# Antibody Recognition of a Helix and Sheet Edge on Acylphosphatase

The surface covered by this antibody Fv runs along a helix of a gammaproteobacterial acylphosphatase, through the following loop and onto the adjacent strands. Hydrophobic side chains there are bordered by charged residues and exposed backbone. All structures and binding outcomes described here are computed predictions, not experimental findings.

Target sequence: MTKRTIRVRVSGHVQGVGYREFVRRHAERWGLTGHAINQDDGAVEVIACGEATAIAELIDLLWEGPPAADVIEVSVEEATLIAPASFTTS

Starting Fv: VH: EVKLLESGPGLVAPSESLSITCTISGFEKKIRMLSWIRQPPGKGLEWLGVIFGKDRTAFNSLFKSRLSITRDNSKSQVFLEMDSLQTDDTAMYYCAKSEGFFFIPYWGQGTSVTVSS VL: EIVMTQSPKFMSTSIGDRVNITCKATQNVIFFATWYQQKPGQSPQALIFLGDDRFTGVPARFTGSGSGTDFTLTINNVKSEDLADYFCLQNYKTPLTFGSGTKLEIK

Co-folded model of the target and the binder:
Amino acid sequence: MTKRTIRVRVSGHVQGVGYREFVRRHAERWGLTGHAINQDDGAVEVIACGEATAIAELIDLLWEGPPAADVIEVSVEEATLIAPASFTTS
Amino acid sequence: EVKLLESGPGLVAPSESLSITCTISGFEKKIRMLSWIRQPPGKGLEWLGVIFGKDRTAFNSLFKSRLSITRDNSKSQVFLEMDSLQTDDTAMYYCAKSEGFFFIPYWGQGTSVTVSS
Amino acid sequence: EIVMTQSPKFMSTSIGDRVNITCKATQNVIFFATWYQQKPGQSPQALIFLGDDRFTGVPARFTGSGSGTDFTLTINNVKSEDLADYFCLQNYKTPLTFGSGTKLEIK
Repeated sequence: MTKRTIRVRVSGHVQGVGYREFVRRHAERWGLTGHAINQDDGAVEVIACGEATAIAELIDLLWEGPPAADVIEVSVEEATLIAPASFTTS
Repeated sequence: EVKLLESGPGLVAPSESLSITCTISGFEKKIRMLSWIRQPPGKGLEWLGVIFGKDRTAFNSLFKSRLSITRDNSKSQVFLEMDSLQTDDTAMYYCAKSEGFFFIPYWGQGTSVTVSS
Repeated sequence: EIVMTQSPKFMSTSIGDRVNITCKATQNVIFFATWYQQKPGQSPQALIFLGDDRFTGVPARFTGSGSGTDFTLTINNVKSEDLADYFCLQNYKTPLTFGSGTKLEIK
């Protein structure tokens, strides 16, 4: 499996609802590194690096989110960032 | 091993509705994302729609007004409804479990639907 | 809507040959392209996903390449069991769209 890095923008009611921790838990379970960061406009940015199949599973969960989230859009871009050693939030 | 099995009516009269059930087995989690695809005889593949997220749906614009996709995760089933069938809706209908929205690795065997008087 | 233009529609080849099938997308789909094989009387089977990743159990003679708008499926050392229709799919945005297909025949 080829390692990939993607940048994802998640919009909707996704801040203040446990979204970033939800993403972090699942990313760590699947061996992904990267981050989930709140954006000033209310969105969440997710960088994910790892195996293509793990990234695919993460994107499924990004559309669902935790119970309190209301996801409107998941926009995926290719990223060239050097992935960190772990998955973080901020 | 993931298995998908479509169950449909086989023969439908023109102007009537189609209802197909996809039953998924060998999958230990709830169904997150499932697509419907059809293939008219001797022709290519047509993506019909998907159910994903918290029962969010998206449809091929050509069929959107006639399609409904719903699911029952307690039974591991997804349902396709299509209204106002005509003879050019004759096709093999597939359900397929999607992974991450962006590929469809697991397909059912398909169920043949013929629209004829 | 993103259109996938697949070519050729038909390919006649000999055992041992190398075959290239192409798909061109009307928009940048990054690496979100999938290739399928459909043998006569069967449902489609995934060969390549994410542009160049081989699905489990697929022989190494099948390779995918490309990104952005241009994608290629290559079949090296064609075998008789490769008689099938081949389809690409863009899975970047809904509505998902298939290429029109390539029928591969073995001489």

Numbering is sequential along each chain, not by an antibody scheme. Binder residues are marked heavy or light, and unmarked residues belong to the target. Initially, the heavy chain lies over the helix around D60, W63 and E64, while the light chain spans R4, A52 and V76 to E78. Each variant is built from, and compared with, the running best.

## 1. Heavy R32D + heavy S98D + light F32G

Heavy R32 lies against D60 and L61 and forms a salt bridge with E64. Heavy S98 grazes D60, and light F32 rests on V76. With these edits, the binder appears in the model to bind far less tightly. No reliable pose emerges, so any explanation is tentative: the edits bring carboxylates toward an acidic helix face while removing a hydrophobic contact.

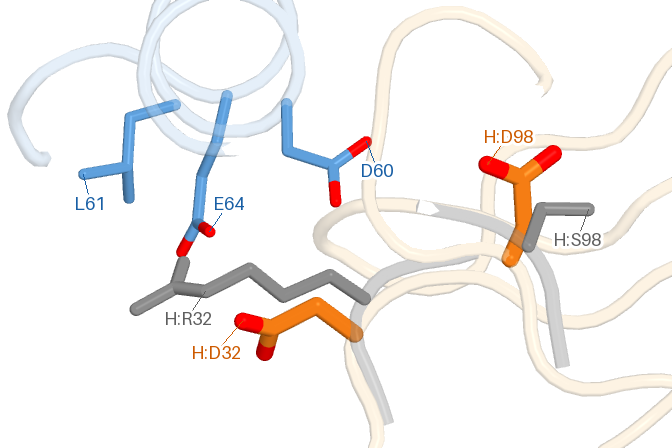
Heavy R32D + heavy S98D laid onto the earlier pose near D60, L61 and E64, with old side chains gray, new ones orange and target residues blue. Throughout, dashed lines are the polar contacts of just the one model drawn; the text goes by what most predictions agree on, which may be fewer bonds.

## 2. Heavy K29I

Heavy K29, in CDR-H1, has no steady contact with the target. Given heavy K29I, the variant is expected to surpass the running best in binding, and it is carried forward. The isoleucine makes no steady contact either, although light F32 now also reaches I59. The contacts offer no direct explanation, and the effect may arise through loop conformation.

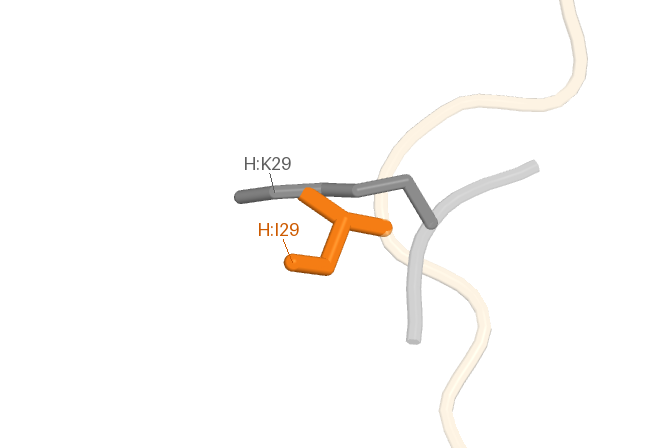
Heavy K29I, with no target residue near enough to be drawn.

## 3. Light I30V + light L50R + light D52E

Light I30 covers V76, E77 and E78. Light L50 touches A52 and hydrogen-bonds to R4 through its backbone, while light D52 forms a salt bridge with R4. By the model's reckoning, this variant is a much weaker binder than the running best. The valine retains only E78, the glutamate scarcely reaches R4, and the arginine keeps A52 but trades the R4 bond for one to T53. Loosening around R4 and the strand probably outweighs that new bond.

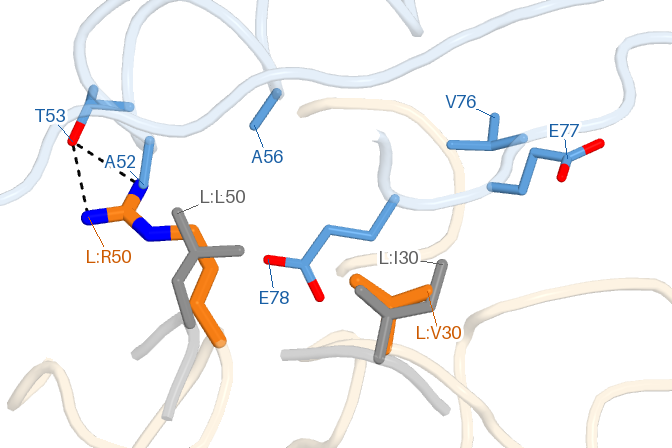
Light L50R + light I30V with A52, T53, A56, V76, E77 and E78.

## 4. Heavy F52Y

Heavy F52, in CDR-H2, sits against W63. With heavy F52Y, the binder is predicted to hold the target less tightly. The ring still meets W63, but neighboring heavy R56 loses its hydrogen bond to the I72 backbone and merely packs there. The added hydroxyl may disturb this polar edge without compensating for it.

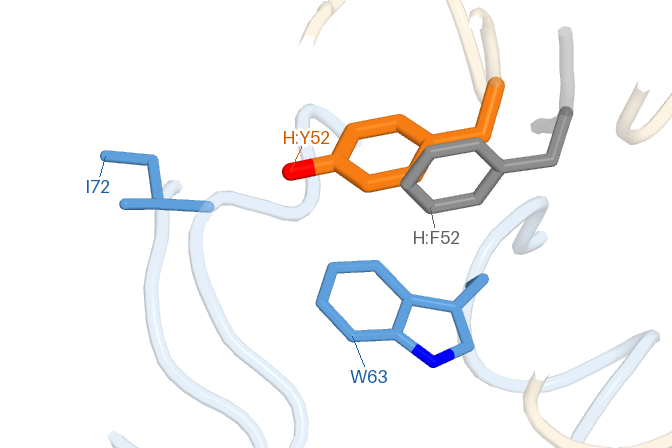
Heavy F52Y beside W63 and I72.

## 5. Heavy E99D + heavy G100Y + light F32I

In CDR-H3, heavy E99 lies near the like-charged E57, and the backbone of heavy G100 hydrogen-bonds to D60. Light F32 touches I59 and V76. Given these edits, the variant is expected to fall short of the running best. The aspartate only brushes D60, and the tyrosine keeps the backbone bond while adding A56 and E57. However, light I32 has no steady contact, heavy F101 leaves A56, and light L50 loses its bond to R4. Packing gained at the periphery seems not to repay these losses.

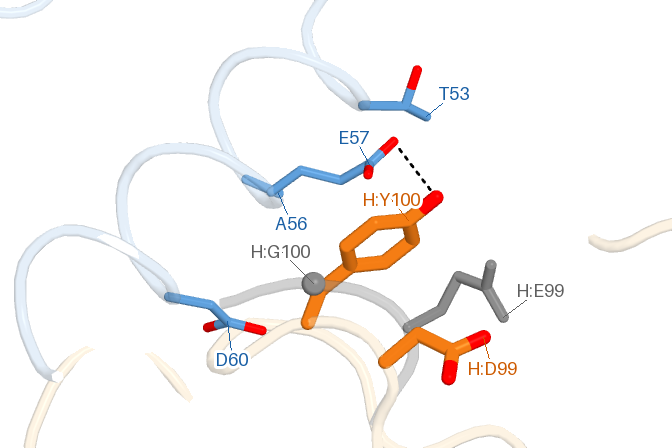
Heavy G100Y + heavy E99D with T53, A56, E57 and D60.

## 6. Heavy K30H + light F32Y + light D52E

Heavy K30 has no steady contact in the running best, light F32 bridges I59 and V76, and light D52 pairs with R4. The model rates this variant a far weaker binder. The histidine stays out of contact and the glutamate preserves the salt bridge, but the tyrosine loses I59. A hydroxyl may suit this hydrophobic spot poorly, though so small a contact change hardly explains so large a decline.

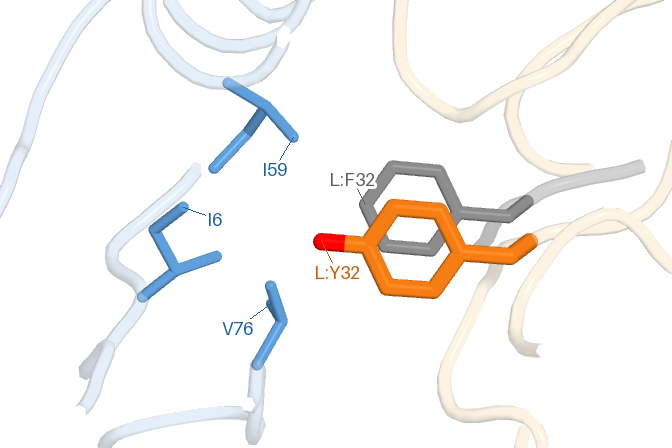
Light F32Y with I6, I59 and V76.

## 7. Heavy F52I + heavy R56V + heavy F101L

Heavy F52 and heavy R56 both touch W63, and the arginine also bonds to the V71 and I72 backbone. Heavy F101 contacts A56, I59 and V76, with backbone bonds to A56 and D60. With these edits, modelled binding is about as tight as before, and the running best stays. The isoleucine and valine keep W63 covered, and the leucine retains A56 and I59. The hydrogen bonds at these positions vanish, although heavy K54 gains one to the E64 backbone. Hydrophobic coverage may be enough to sustain this region.

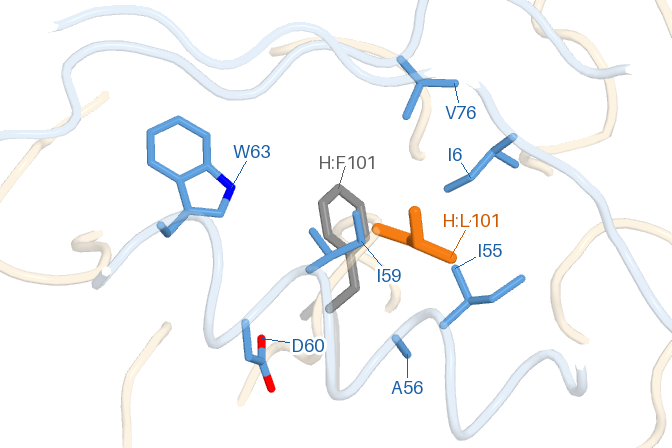
Heavy F101L with I6, I55, A56, I59, D60, W63 and V76.

## 8. Heavy F52R + heavy F103I

Heavy F52 rests on W63, whereas heavy F103 has no steady contact. The variant is expected roughly to equal the running best, and it is not retained. The arginine lies along W63 and bonds to the W63 and V71 backbone, while the isoleucine grazes A56. Heavy R56 leaves W63 for a salt bridge with D70, and heavy K54 loses its bond to P67. Gains and losses apparently cancel.

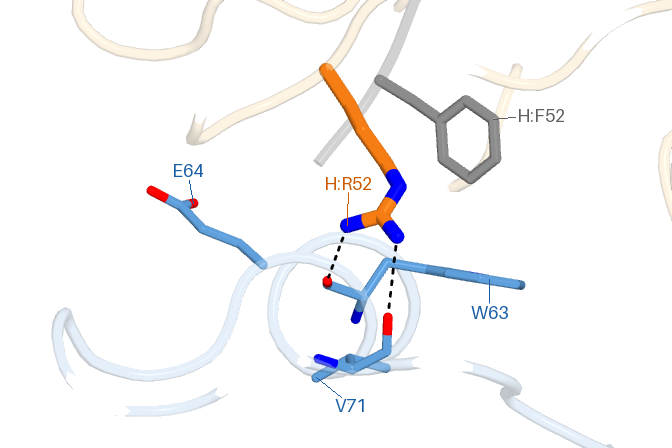
Heavy F52R with W63, E64 and V71.

## 9. Light F32W

Light F32, in CDR-L1, spans I59 on the helix and V76 on the strand. By the model's reckoning, the light F32W variant is a much weaker binder. The indole contacts I55, A56 and I59 but abandons V76. Because this edit stands alone, it suggests that fitting between helix and strand matters more than added hydrophobic area.

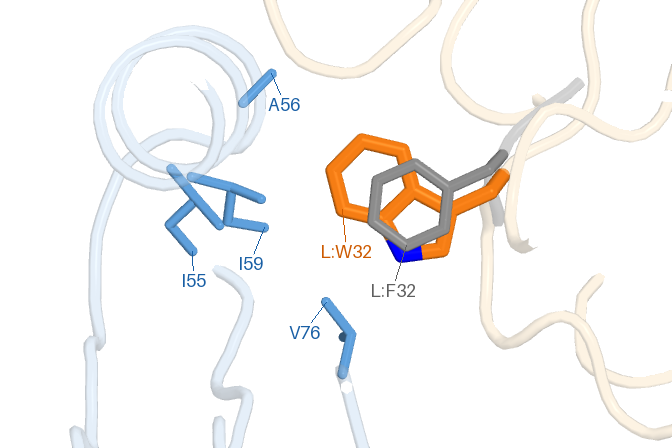
Light F32W with I55, A56, I59 and V76.

## 10. Heavy R32G + heavy G53D + heavy R56F

Heavy R32 touches L61, heavy G53 skims W63 and E64, and heavy R56 contacts W63 and the V71 and I72 backbone. With these edits, predicted binding is far weaker. The model cannot place the Fv with confidence. Removing arginines and adding an aspartate near E64 plausibly works against this acidic surface, but the contributions cannot be separated.

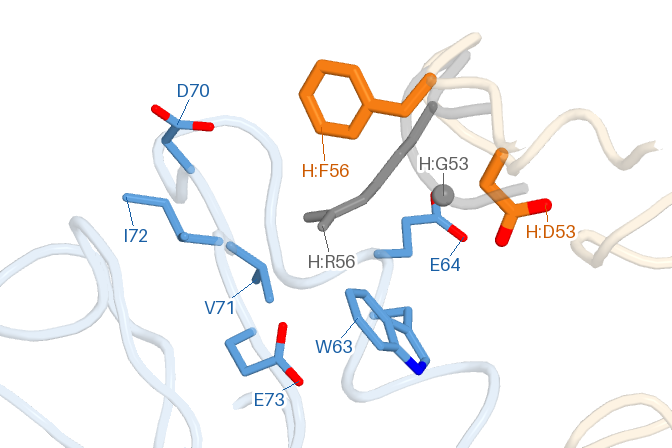
Heavy R56F + heavy G53D laid onto the earlier pose, with W63, E64, D70, V71, I72 and E73.

## 11. Heavy F52R + light D53H + light Y92I

Heavy F52 contacts W63, light D53 only brushes R4 and A52, and light Y92 packs against V76 and bonds to its backbone. Given these edits, the variant is expected to surpass the running best, and it takes its place. The arginine keeps W63 and bonds to the V71 and I72 backbone, while heavy R56 pairs with D70. Heavy M33 and heavy F101 gain W63, light H53 meets T53, and light I92 keeps V76. Arginine's long stem and donor-rich tip suit an indole beside exposed carbonyls. Yet heavy F52R gave no net gain in variant 8, so the credit belongs to the combination.

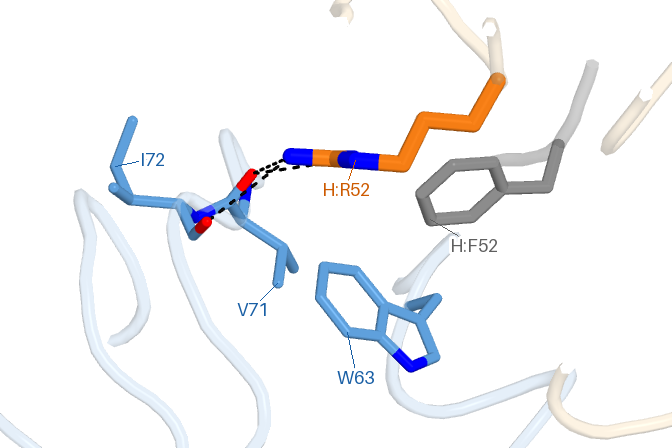
Heavy F52R with W63, V71 and I72.

## 12. Light F31Q

Light F31 lies against R4, A52 and I55. The model judges the light F31Q variant a weaker binder than the running best. Glutamine stays on R4 and adds a hydrogen bond to it, but releases A52 and I55. That bond appears to be worth less than the nonpolar packing it replaces.

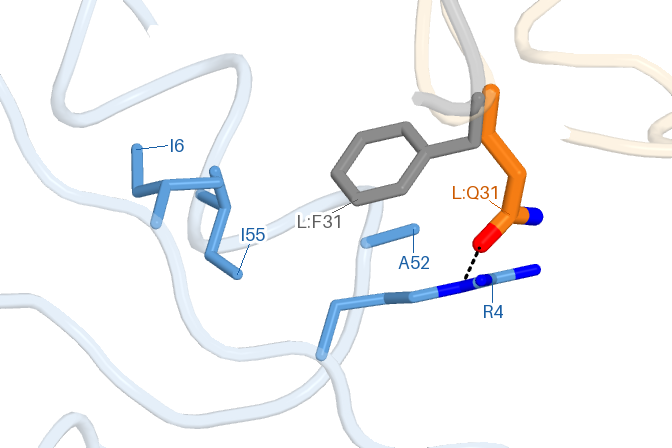
Light F31Q with R4, I6, A52 and I55.

## 13. Heavy F101H + heavy F103I

Heavy F101 contacts I59 and W63, and heavy F103 has no steady partner. With this pair of edits, the binder appears in the model to bind more tightly, and the variant becomes the running best. The histidine keeps I59 and W63, adds V76 and hydrogen-bonds to W63, while the isoleucine just reaches A56. A compact ring that both packs and bonds is the likelier source of the gain, though neither edit is tested alone.

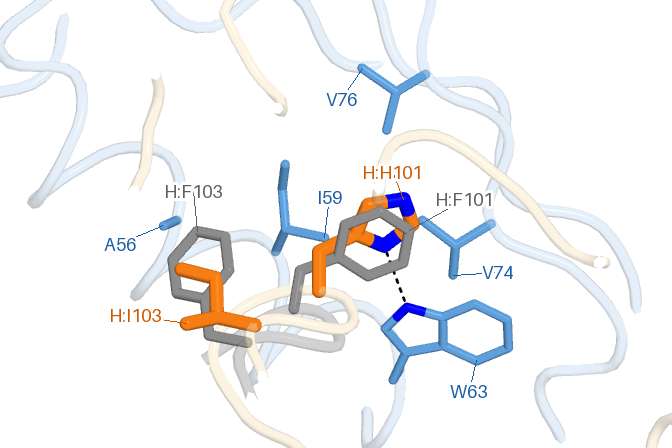
Heavy F101H + heavy F103I with A56, I59, W63, V74 and V76.

## 14. Light F31K + light F49N + light L50I

Light F31 covers R4, I6, A52 and I55. The framework residue light F49 touches T53, and light L50 spans A52, T53 and A56. The variant is expected to fall far short of the running best. The lysine puts positive charge beside R4, the asparagine loses contact, and the isoleucine keeps only T53. Heavy H101 also parts from W63 and V76. Repulsion and thinner packing probably act together.

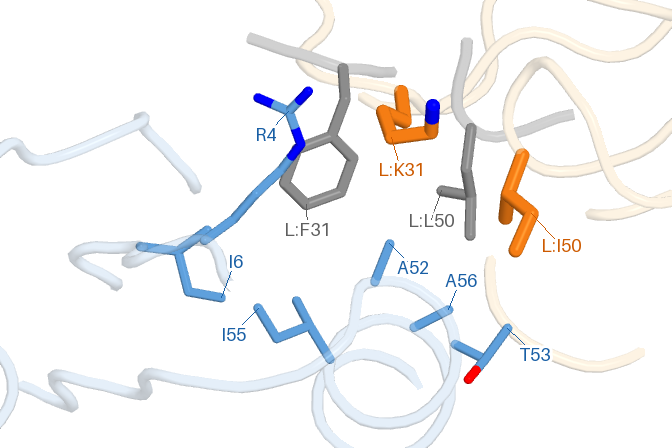
Light F31K + light L50I with R4, I6, A52, T53, I55 and A56.

## 15. Heavy E99Q + light N28L + light L50D

Heavy E99 grazes D60, light N28 hydrogen-bonds to E78, and light L50 sits on A52, T53 and A56. By the model's reckoning, this variant is a far weaker binder. The glutamine changes little, the leucine cannot bond to E78, and the aspartate exchanges its helix contacts for a backbone bond to R4. Light I30, light F31 and light F32 each lose a hydrophobic partner, suggesting a general loosening of the light chain.

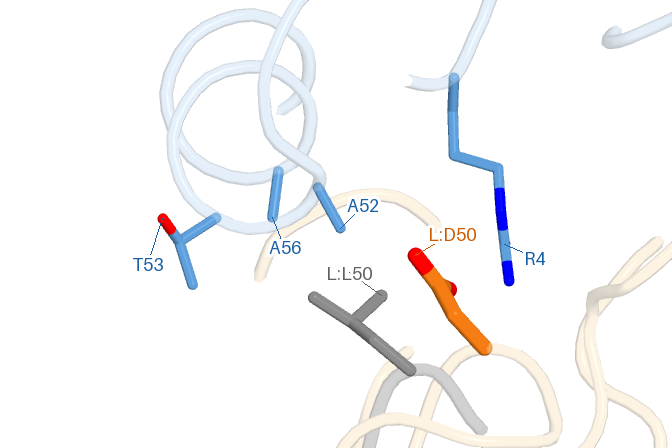
Light L50D with R4, A52, T53 and A56.

## 16. Heavy G100D + light F31Y + light L50R

Heavy G100 skims A56 and D60, light F31 covers R4, I6, A52 and I55, and light L50 contacts A52, T53 and A56. With these edits, computed binding is much weaker. The aspartate sits near the like-charged D60, the tyrosine retains only R4, and the arginine hardly meets the helix. Light F49 and light H53 also leave T53. Charged and polar groups seem poorly accommodated at these sites.

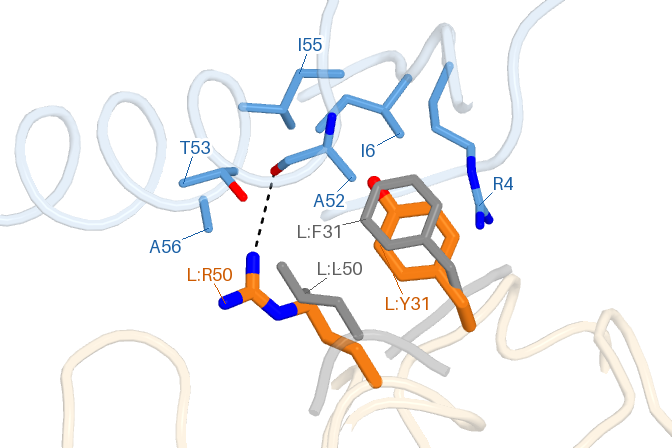
Light F31Y + light L50R with R4, I6, A52, T53, I55 and A56.

## 17. Heavy R52Y + heavy H101W + light L50I

Heavy R52 contacts W63 and bonds to the V71 and I72 backbone. Heavy H101 touches I59, W63 and V76 and bonds to W63, while light L50 covers A52, T53 and A56. The variant is expected to fall well below the running best. The tyrosine loses the V71 bond, the tryptophan keeps its packing but not the W63 bond, and the isoleucine misses A56. These modest losses may compound.

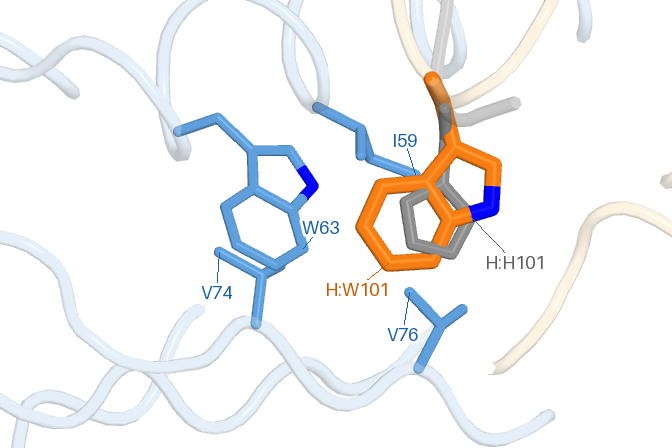
Heavy H101W with I59, W63, V74 and V76.

## The final design and what the target favors

Variant 13 is the overall best and is predicted to bind far better than the starting Fv, with a confidently modelled interface. It carries heavy K29I + heavy F52R + heavy F101H + heavy F103I + light D53H + light Y92I.

Final Fv: VH: EVKLLESGPGLVAPSESLSITCTISGFEIKIRMLSWIRQPPGKGLEWLGVIRGKDRTAFNSLFKSRLSITRDNSKSQVFLEMDSLQTDDTAMYYCAKSEGHFIIPYWGQGTSVTVSS VL: EIVMTQSPKFMSTSIGDRVNITCKATQNVIFFATWYQQKPGQSPQALIFLGDHRFTGVPARFTGSGSGTDFTLTINNVKSEDLADYFCLQNIKTPLTFGSGTKLEIK

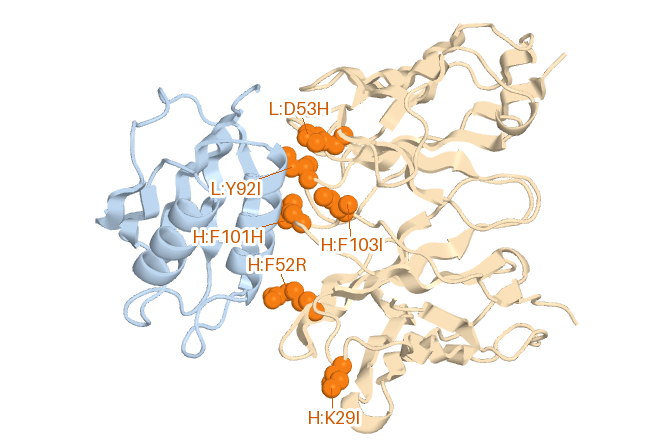
The final complex, with the target pale blue, the binder pale orange and side chains that differ from the start as orange spheres.

The predictions favor close nonpolar packing between helix and sheet. The clearest evidence supports phenylalanine at light 32, bridging I59 and V76, and at light 31, covering R4, I6, A52 and I55. Leucine at light 50 suits A52, T53 and A56, although its replacements all come with other edits.

Around W63, the favored side chains combine packing with hydrogen bonding: histidine at heavy 101, and arginine at heavy 52 reaching the V71 and I72 backbone. At the acidic rim, the best design pairs heavy R32 with E64, heavy R56 with D70 and light N28 with E78. Isoleucine at heavy 29 is also favored, despite having no steady contact.

The predictions argue against tryptophan at light 32, tyrosine at heavy 52, and polar replacements at light 31 or light 50. On the evidence of combined edits, they also discourage new carboxylates near D60 and E64 and positive charge beside R4.